Researcher: A lone tryptophan sits among the tyrosines, aliphatic side chains and polar groups of this site on the (S)-benzoin forming benzil reductase from Paenibacillus.

The target sequence is: MKFFIVTGASKGLGEALLRRLMQPGHTLVGMARSDGEPLRAEAESKGAVLRWIRGDMNDISSLDTLMEEACAGIAGDGLETAVLINNAGMVEPIAPADVAAGAELARNLTVNLIAPVVLASAFLRLTAGWGADKRILNLSSGAGKKPYAGWSAYCASKAGLDMFTRCVGEEQQAAGTAGVRILSVAPGVVDTGMQEEIRRTDPALFQQHSRFVQLKETGALASPDETAGKLLRVLFDDRYPTGSLLDVRELG

The starting minibinder, 86 residues long, is: SRAKAIIRAMEPFPKQIEREVDNPDLDLSEYDPFDYIEMFELMMESFLDGIKEIEDEEEAKELMKRLDEYLEFFLELMERFEERAK

Structure prediction before any mutation:
């Protein structure tokens, strides 16, 4: 039996990750602010067990309880695999630091950095007695490696998350095969289709769309489903040492 | 106004890219242009969501036009970036 927890699971890449994981023998926990009604029926049709937990990554005091709830009723004996995917994130505010409201900056750091750190810590504690192959995937970005004007909270949160991954990797390396494998992976450019939807509504209001699509297609543009597949392949590729920082665009 | 705040938020990132592309001493071989494309995609989604919340239809249309102008500017910068990368 394999056990997976995915945050930010109601849409986009998180939703695609859950869909890719739906098969017999898998128990999935989706976490999001909204409910997972459409995904429950799909999981049942594919023979997976899907549990849904409504939670807010900005509510720091709830995070330990959310992980306790996620892990509740899981028998660690006979479990092959346990995975936490920290996918929840937000980009706002995008503004100069002297323009952005302090509360907005704090919310970004909480959702993108504090939440995945606290959830990873709780996962490590709650699964410590489990004999399963344990893995943590932290969704990162190239924004964590270089400064970008207007992106200070996003850049800071992703740089901090990458450093956390490296630190936990050092801690877990001493445990060998009993250690948790933790990775940070930048997912690349993911096509959500939002710009095309707006263009279909009023094409006169977004005339550069086709040029932008062409530019994205010259790179490693991928659908959420394609990206989810690459992320899962990387996560289970034992060639990458625990604590590694990776980018799907650099993987063959 | 809310519209003015959105406009001010749009400008810094493309201006940084312009400074970098125009800097003859910058080692552009260490830059992956798809990081800029990722960041711009995310920025566009965030601003489009914000514009949907603008109740004044004419103000929303003006913001969409401005966003399209920034997209054009970004695309020109990416073309120059590509030329400089080899």
């Amino acid at each position: 039996m394999k056990f997976f927890i995915v945050t930010g699971a109601s849409k986009g890449l998180g939703e695609a990750l859950l869909r890719r994981l739906m098969q017999p023998g898998h128990t999935l926990v989706g976490m999001a602010r909204s409910d997972g009604e459409p995904l429950r029926a799909e999981a049942e049709s594919k023979g997976a067990v899907l549990r849904w937990i409504r939670g807010d990554m900005n509510d720091i005091s709830s995070l330990d309880t959310l992980m306790e709830e996620a892990c509740a009723g899981i028998a660690g004996d006979g479990l092959e695999t346990a995975v936490l995917i920290n996918n929840a994130g937000m980009v706002e505010p995008i503004a100069p630091a002297d323009v952005a409201a302090g509360a907005e900056l704090a919310r970004n750091l909480t959702v993108n950095l504090i939440a995945p750190v606290v959830l990873a810590s709780a996962f490590l504690r709650l699964t410590a007695g489990w004999g399963a192959d344990k893995r943590i995937l932290n969704l990162s970005s190239g924004a964590g490696k270089k400064p970008y004007a207007g992106w200070s909270a996003y850049c800071a949160s992703k740089a901090g998350l990458d450093m956390f991954t490296r630190c936990v990797g050092e801690e877990q390396q001493a445990a060998g095969t009993a250690g948790v494998r933790i990775l940070s992976v930048a997912p690349g450019v993911v096509d959500t289709g939002m710009q095309e939807e707006i263009r279909r509504t009023d094409p006169a209001l977004f005339q550069q769309h086709s040029r932008f699509v062409q530019l994205k297609e010259t790179g490693a543009l991928a659908s959420p489903d394609e990206t989810a597949g690459k992320l899962l392949r990387v996560l289970f590729d034992d060639r990458y040492p625990t604590g590694s920082l990776l980018d799907v665009r650099e993987l063959g | 106004s809310r519209a003015k705040a959105i406009i001010r938020a749009m400008e810094p990132f493309p201006k940084q890219i312009e400074r970098e592309v125009d800097n003859p001493d910058l080692d552009l071989s260490e830059y992956d242009p798809f990081d800029y494309i990722e960041m711009f995609e995310l920025m566009m989604e965030s601003f489009l969501d914000g514009i949907k919340e603008i109740e004044d239809e004419e103000e929303a249309k003006e913001l969409m036009k401005r966003l399209d102008e920034y997209l054009e500017f970004f695309l020109e910068l990416m073309e120059r970036f590509e030329e400089r990368a080899k």

How do they meet?

Modeller: The binder's second helix runs past that tryptophan, target W151, and its neighbour Y148. Helix 1 lies against nearby loops, while helix 3 covers target L205 and F212. All structures and binding effects here are predictions from computer-built interfaces, not measurements. Each mutant is made from, and compared with, the best design so far, called the template.

Researcher: What would you anticipate for binding from E41D?

Modeller: A predicted improvement, so it becomes the template. This helix 2 residue keeps its contact with target F212 and its salt bridge to target K216, and now also rests against that lysine. The shorter acid may fit more snugly while preserving the charge pair.

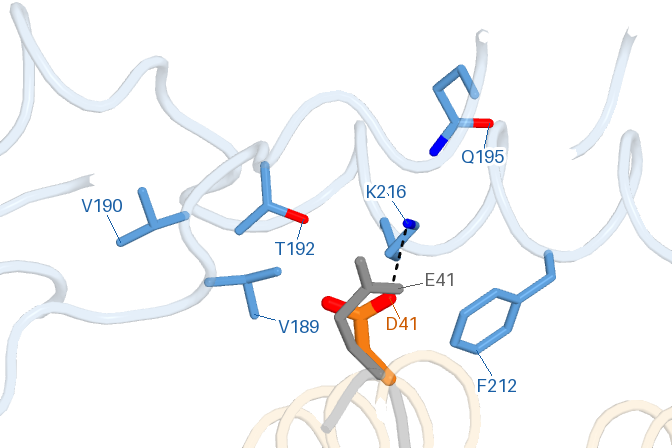
E41D is shown with the old side chain gray, the new one orange, and target residues, including F212 and K216, blue. In every panel, a dashed line is a polar contact in that particular model; the text counts only contacts that most of the models share.

Researcher: Would F13G/D41L outcompete the template?

Modeller: No, it is predicted to lose. In helix 1, glycine gives up the ring that lay against target Y148 and A149. Leucine loses the salt bridge to target K216 and the contact with F212, and the binder shifts position. Either mutation could be responsible.

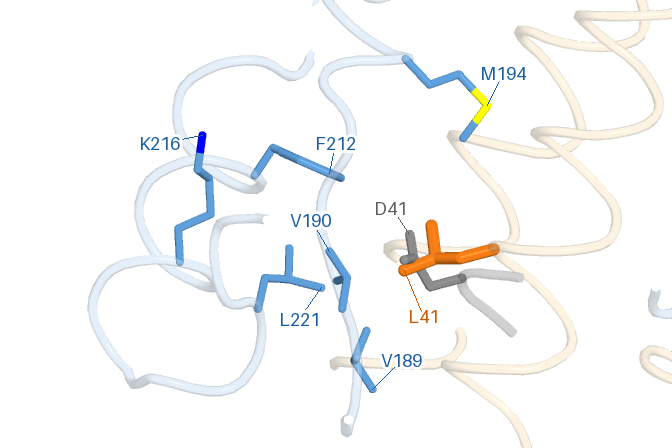
D41L is shown with target V189, M194, F212 and K216.

Researcher: True or false: Q16M makes a weaker binder.

Modeller: True, far weaker in the prediction. This helix 1 glutamine hydrogen-bonds to the target backbone at P147 and A149. Methionine cannot replace those bonds and settles against target A95, P96 and G150 instead. That stretch of backbone seems to need a polar partner.

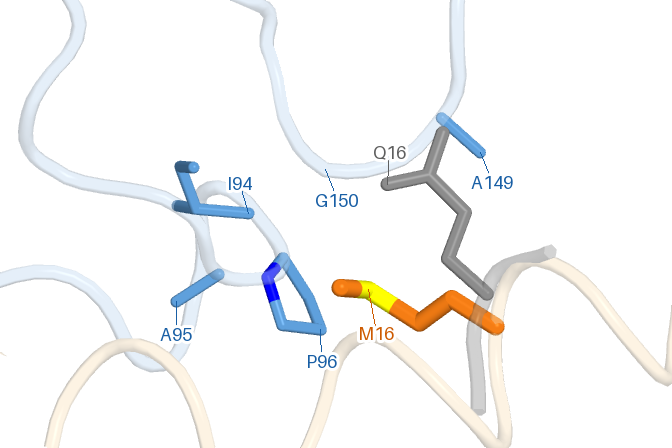
Q16M is shown near target A95, P96, A149 and G150, with the old binder laid onto the new pose.

Researcher: Is binding preserved, improved or reduced following M39W/L71W?

Modeller: Predicted binding is greatly reduced. At 39, in helix 2, tryptophan gains a hydrogen bond to the target's A149 backbone but loses A143 and Y154. At 71, in helix 3, it trades target F206 and Q208 for I198, L205 and H209. The rings may be too bulky, though their effects cannot be separated.

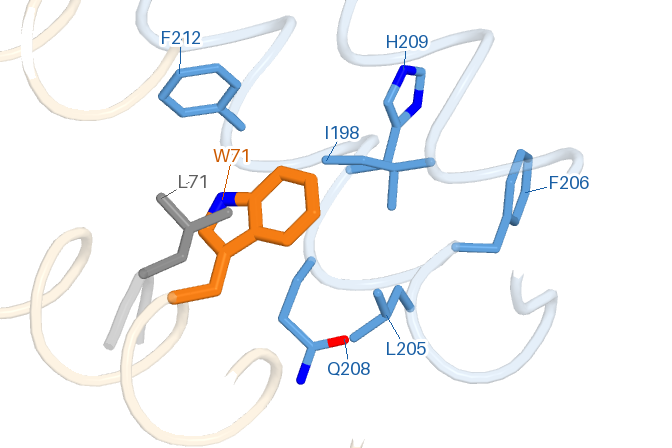
L71W is shown with target I198, L205, H209 and F212.

Researcher: Is E45Q an upgrade?

Modeller: No, it is modelled as a sideways move. This helix 2 residue loses its hydrogen bond to target T192 but still touches T192 and M194, suggesting that neither the bond nor the charge matters much.

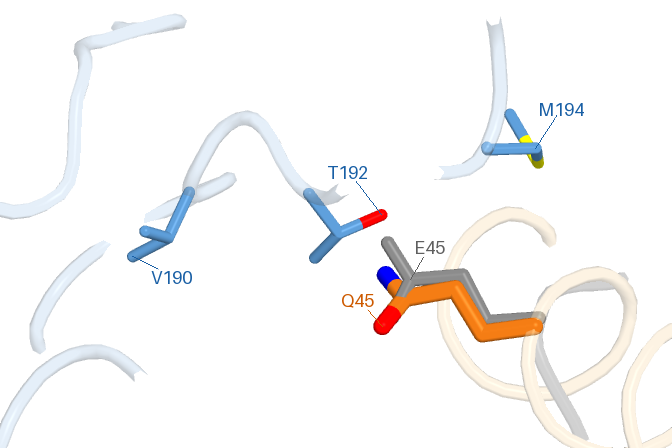
E45Q is shown beside target T192 and M194.

Researcher: What would you expect from M39Y/K61W?

Modeller: A large predicted decline. Tyrosine at 39 behaves like tryptophan, bonding to the target's A149 backbone while losing A143 and Y154. Binder position 61, in helix 3, touches target L205 either way. Suspicion falls on large aromatics at 39, although neither appears without a second mutation.

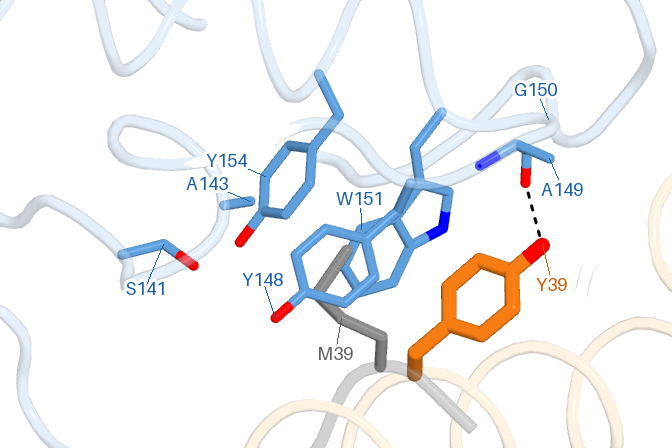
M39Y is shown among target A143, Y148, A149, W151 and Y154.

Researcher: Would F13V beat the template for the target?

Modeller: No, it is expected to lose heavily. Valine keeps target A149 but no longer reaches Y148, so aromatic contact may matter. Yet the mutant containing F13G, with its second mutation and shifted pose, suffers less, so side-chain size alone does not explain the drop.

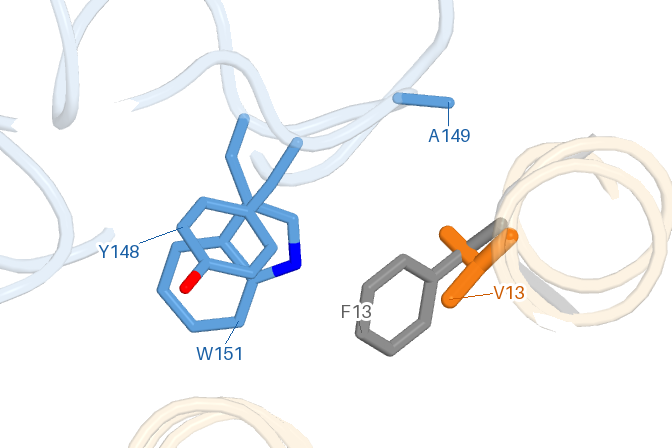
F13V is shown with target Y148, A149 and W151.

Researcher: True or false: M64V/L75D weakens binding.

Modeller: True, as modelled. Both sit in helix 3. Position 64 exchanges target F206 for L205, while aspartate at 75 gives up packing against target R211 and F212 for a hydrogen bond to the R211 backbone. A charge beside that greasy patch is plausibly costly, but the valine may contribute.

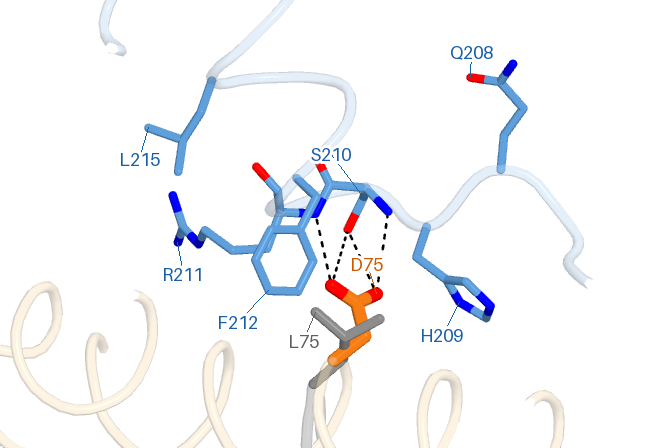
L75D is shown near target R211, F212 and L215.

Researcher: Does F34E/D68S preserve, improve or reduce binding?

Modeller: It is predicted to preserve it. Glutamate at 34, early in helix 2, loses target K216 but forms a salt bridge with R249. In helix 3, serine at 68 replaces aspartate's bonds to the target's Q207 and Q208 backbone with a hydrogen bond to Q208. These changes could be minor or could cancel.

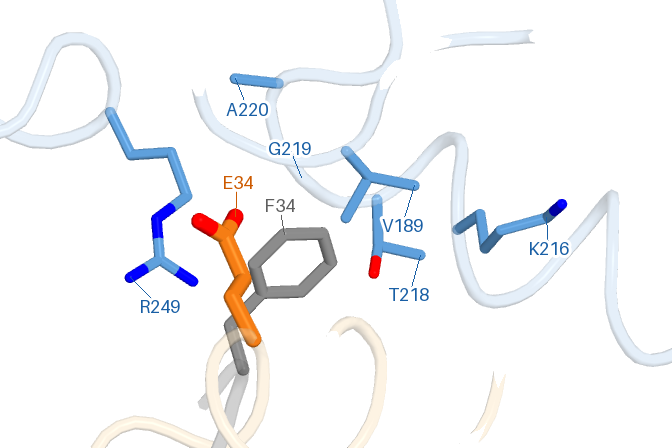
F34E is shown with target K216, G219 and R249.

Researcher: Is D68S alone an upgrade?

Modeller: No, predicted binding stays about level. Serine loses target F206 and Q207 but still bonds to Q208. This suggests that F34E is also roughly neutral, since there is little for it to offset.

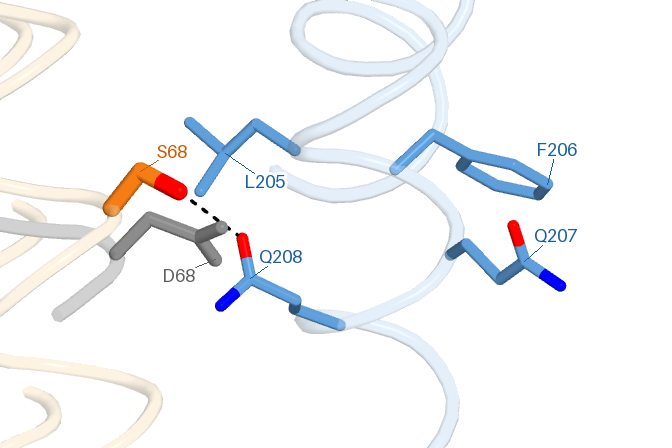
D68S is shown beside target F206, Q207 and Q208.

Researcher: What outcome would you anticipate for M39L/M64Y?

Modeller: A predicted improvement, and both mutations join E41D in the template. Leucine retains methionine's contacts with target A143, Y148, W151 and Y154, perhaps filling that hydrophobic pocket with less flexibility to lose. Tyrosine at 64 meets target T201 and L205 in place of F206. Neither can be credited alone.

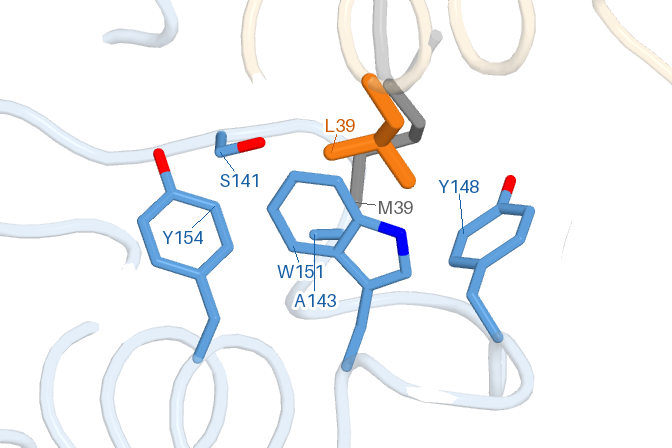
M39L is shown among target A143, Y148, W151 and Y154.

Researcher: Would F40L outcompete this template?

Modeller: No, the prediction has it losing. Both side chains reach from helix 2 to target F212, so the contacts say little directly. Ring against ring may fit better, and binder F74 also loses its hold on target F212.

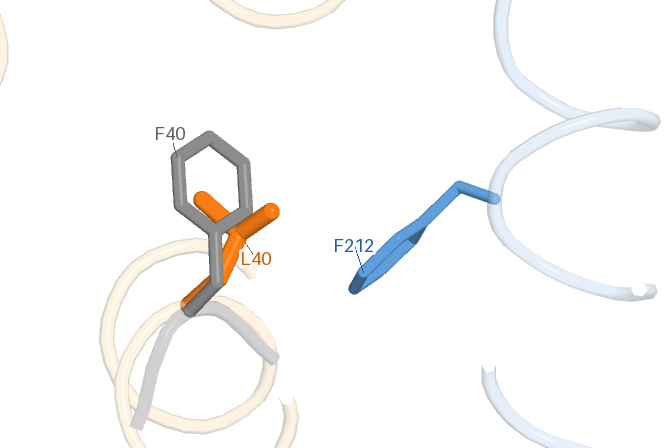
F40L is shown next to target F212.

Researcher: True or false: L42M/E45Q makes binding weaker.

Modeller: False; computed binding barely shifts. Methionine at 42, in helix 2, keeps target V91 and adds W151 and Y154. Glutamine at 45 leaves target T192 for M194 and a hydrogen bond to E197. Touching more of the target brings no evident benefit here.

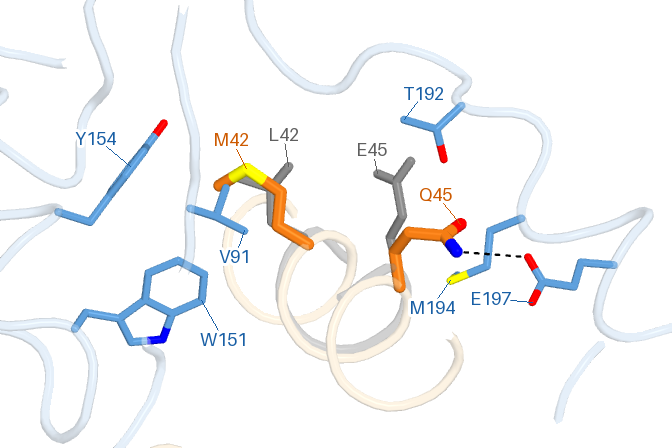
L42M/E45Q is shown with target V91, W151, Y154, M194 and E197.

Researcher: Following L42M/E76D, is binding preserved, improved or reduced?

Modeller: Preserved, by prediction. Methionine again adds target W151 and Y154. In helix 3, aspartate at 76 forms a salt bridge with target R211, where glutamate has no lasting partner. Such pairs may gain little when water competes for both charges.

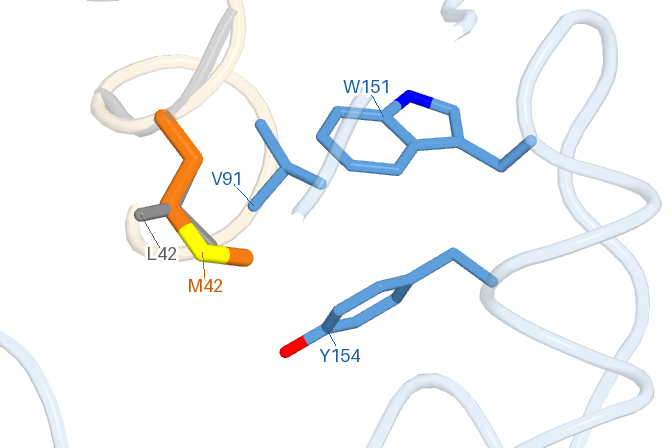
L42M is shown beside target V91, W151 and Y154.

Researcher: Is F47L/L48G an upgrade over the template?

Modeller: No, a predicted downgrade. Position 47 loses target I94, while 48 loses target I198 and only grazes M194. Both mutations remove hydrophobic contact, and glycine may also loosen helix 2, so the blame cannot be divided.

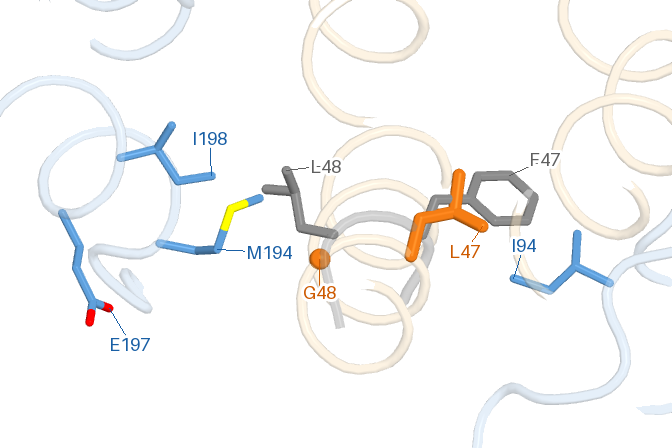
F47L/L48G is shown with target I94, M194 and I198.

Researcher: What would you expect D68N to do?

Modeller: Essentially nothing to predicted binding. Asparagine keeps target L205 but loses F206 and the bonds to the Q207 and Q208 backbone. Together with D68S, this suggests that the aspartate's network is dispensable.

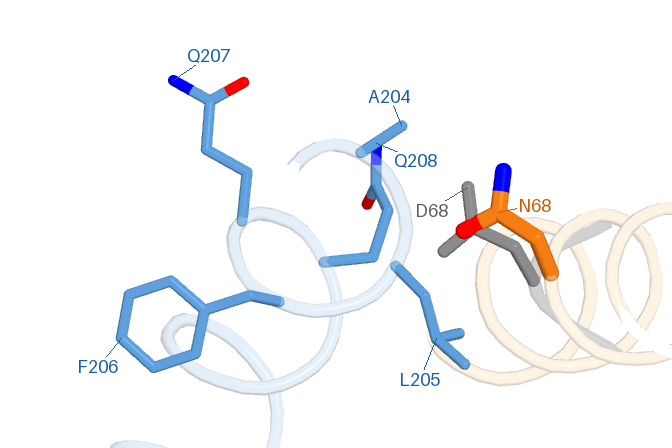
D68N is shown near target L205, F206, Q207 and Q208.

Researcher: Would the F74I mutant outcompete the template?

Modeller: No, it is expected to lose. The helix 3 phenylalanine lies against target F212 and L215, whereas isoleucine makes no persistent contact. The shorter, branched side chain probably cannot span the gap.

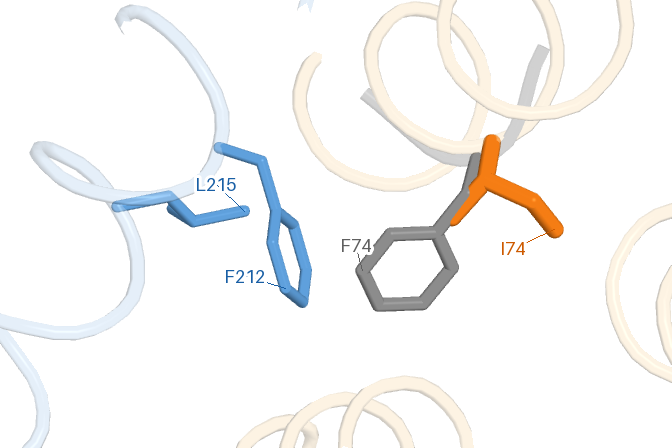
F74I is shown with target F212 and L215.

Researcher: True or false: D32W/M43I gives a weaker binder.

Modeller: True, and the predicted loss is large. In the loop before helix 2, tryptophan forfeits the salt bridge to target R249 and finds no stable replacement. Isoleucine at 43, within that helix, keeps target W151 but loses I94. The lost charge pair, the shorter reach or both could explain it.

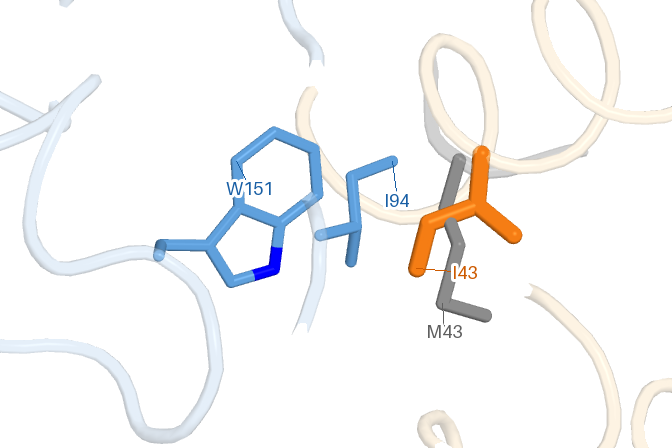
M43I is shown beside target I94 and W151.

Researcher: Which design comes out best overall?

Modeller: M39L/E41D/M64Y, which has a confidently modelled interface and is predicted to bind better than the start.

Its sequence is: SRAKAIIRAMEPFPKQIEREVDNPDLDLSEYDPFDYIELFDLMMESFLDGIKEIEDEEEAKELYKRLDEYLEFFLELMERFEERAK

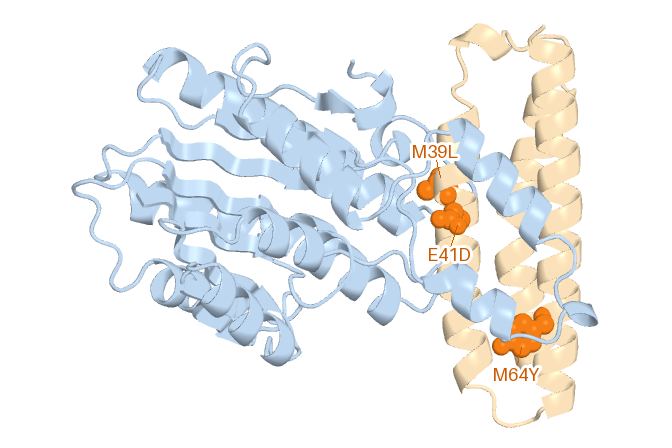
The whole final complex is shown with the target pale blue, the binder pale orange, and M39L/E41D/M64Y as orange spheres.

Researcher: So what does this target want from a binder?

Modeller: The predictions favor well-fitted hydrophobic side chains supported by particular polar contacts. Around target Y148 and W151, they favor phenylalanine at binder position 13, glutamine at 16 to bond with the loop backbone, and leucine or methionine at 39. Around target F212, they favor phenylalanines at binder positions 40 and 74, with aspartate at 41 pairing with target K216.

Evidence from paired mutations, which is less certain, supports binder Y64 beside target L205, binder D32 opposite target R249, and keeping the binder's hydrophobic M43, F47, L48 and L75. Binder positions 34, 42, 45, 68 and 76 tolerate the substitutions discussed, without predicted gain.

The predictions argue against swapping the interface rings at 13, 40 and 74 for aliphatic side chains, or removing the amide at 16, and more tentatively against large aromatics at 39, a charge at 75 or glycine at 48. An added contact or salt bridge is not, by itself, a reason to expect tighter binding.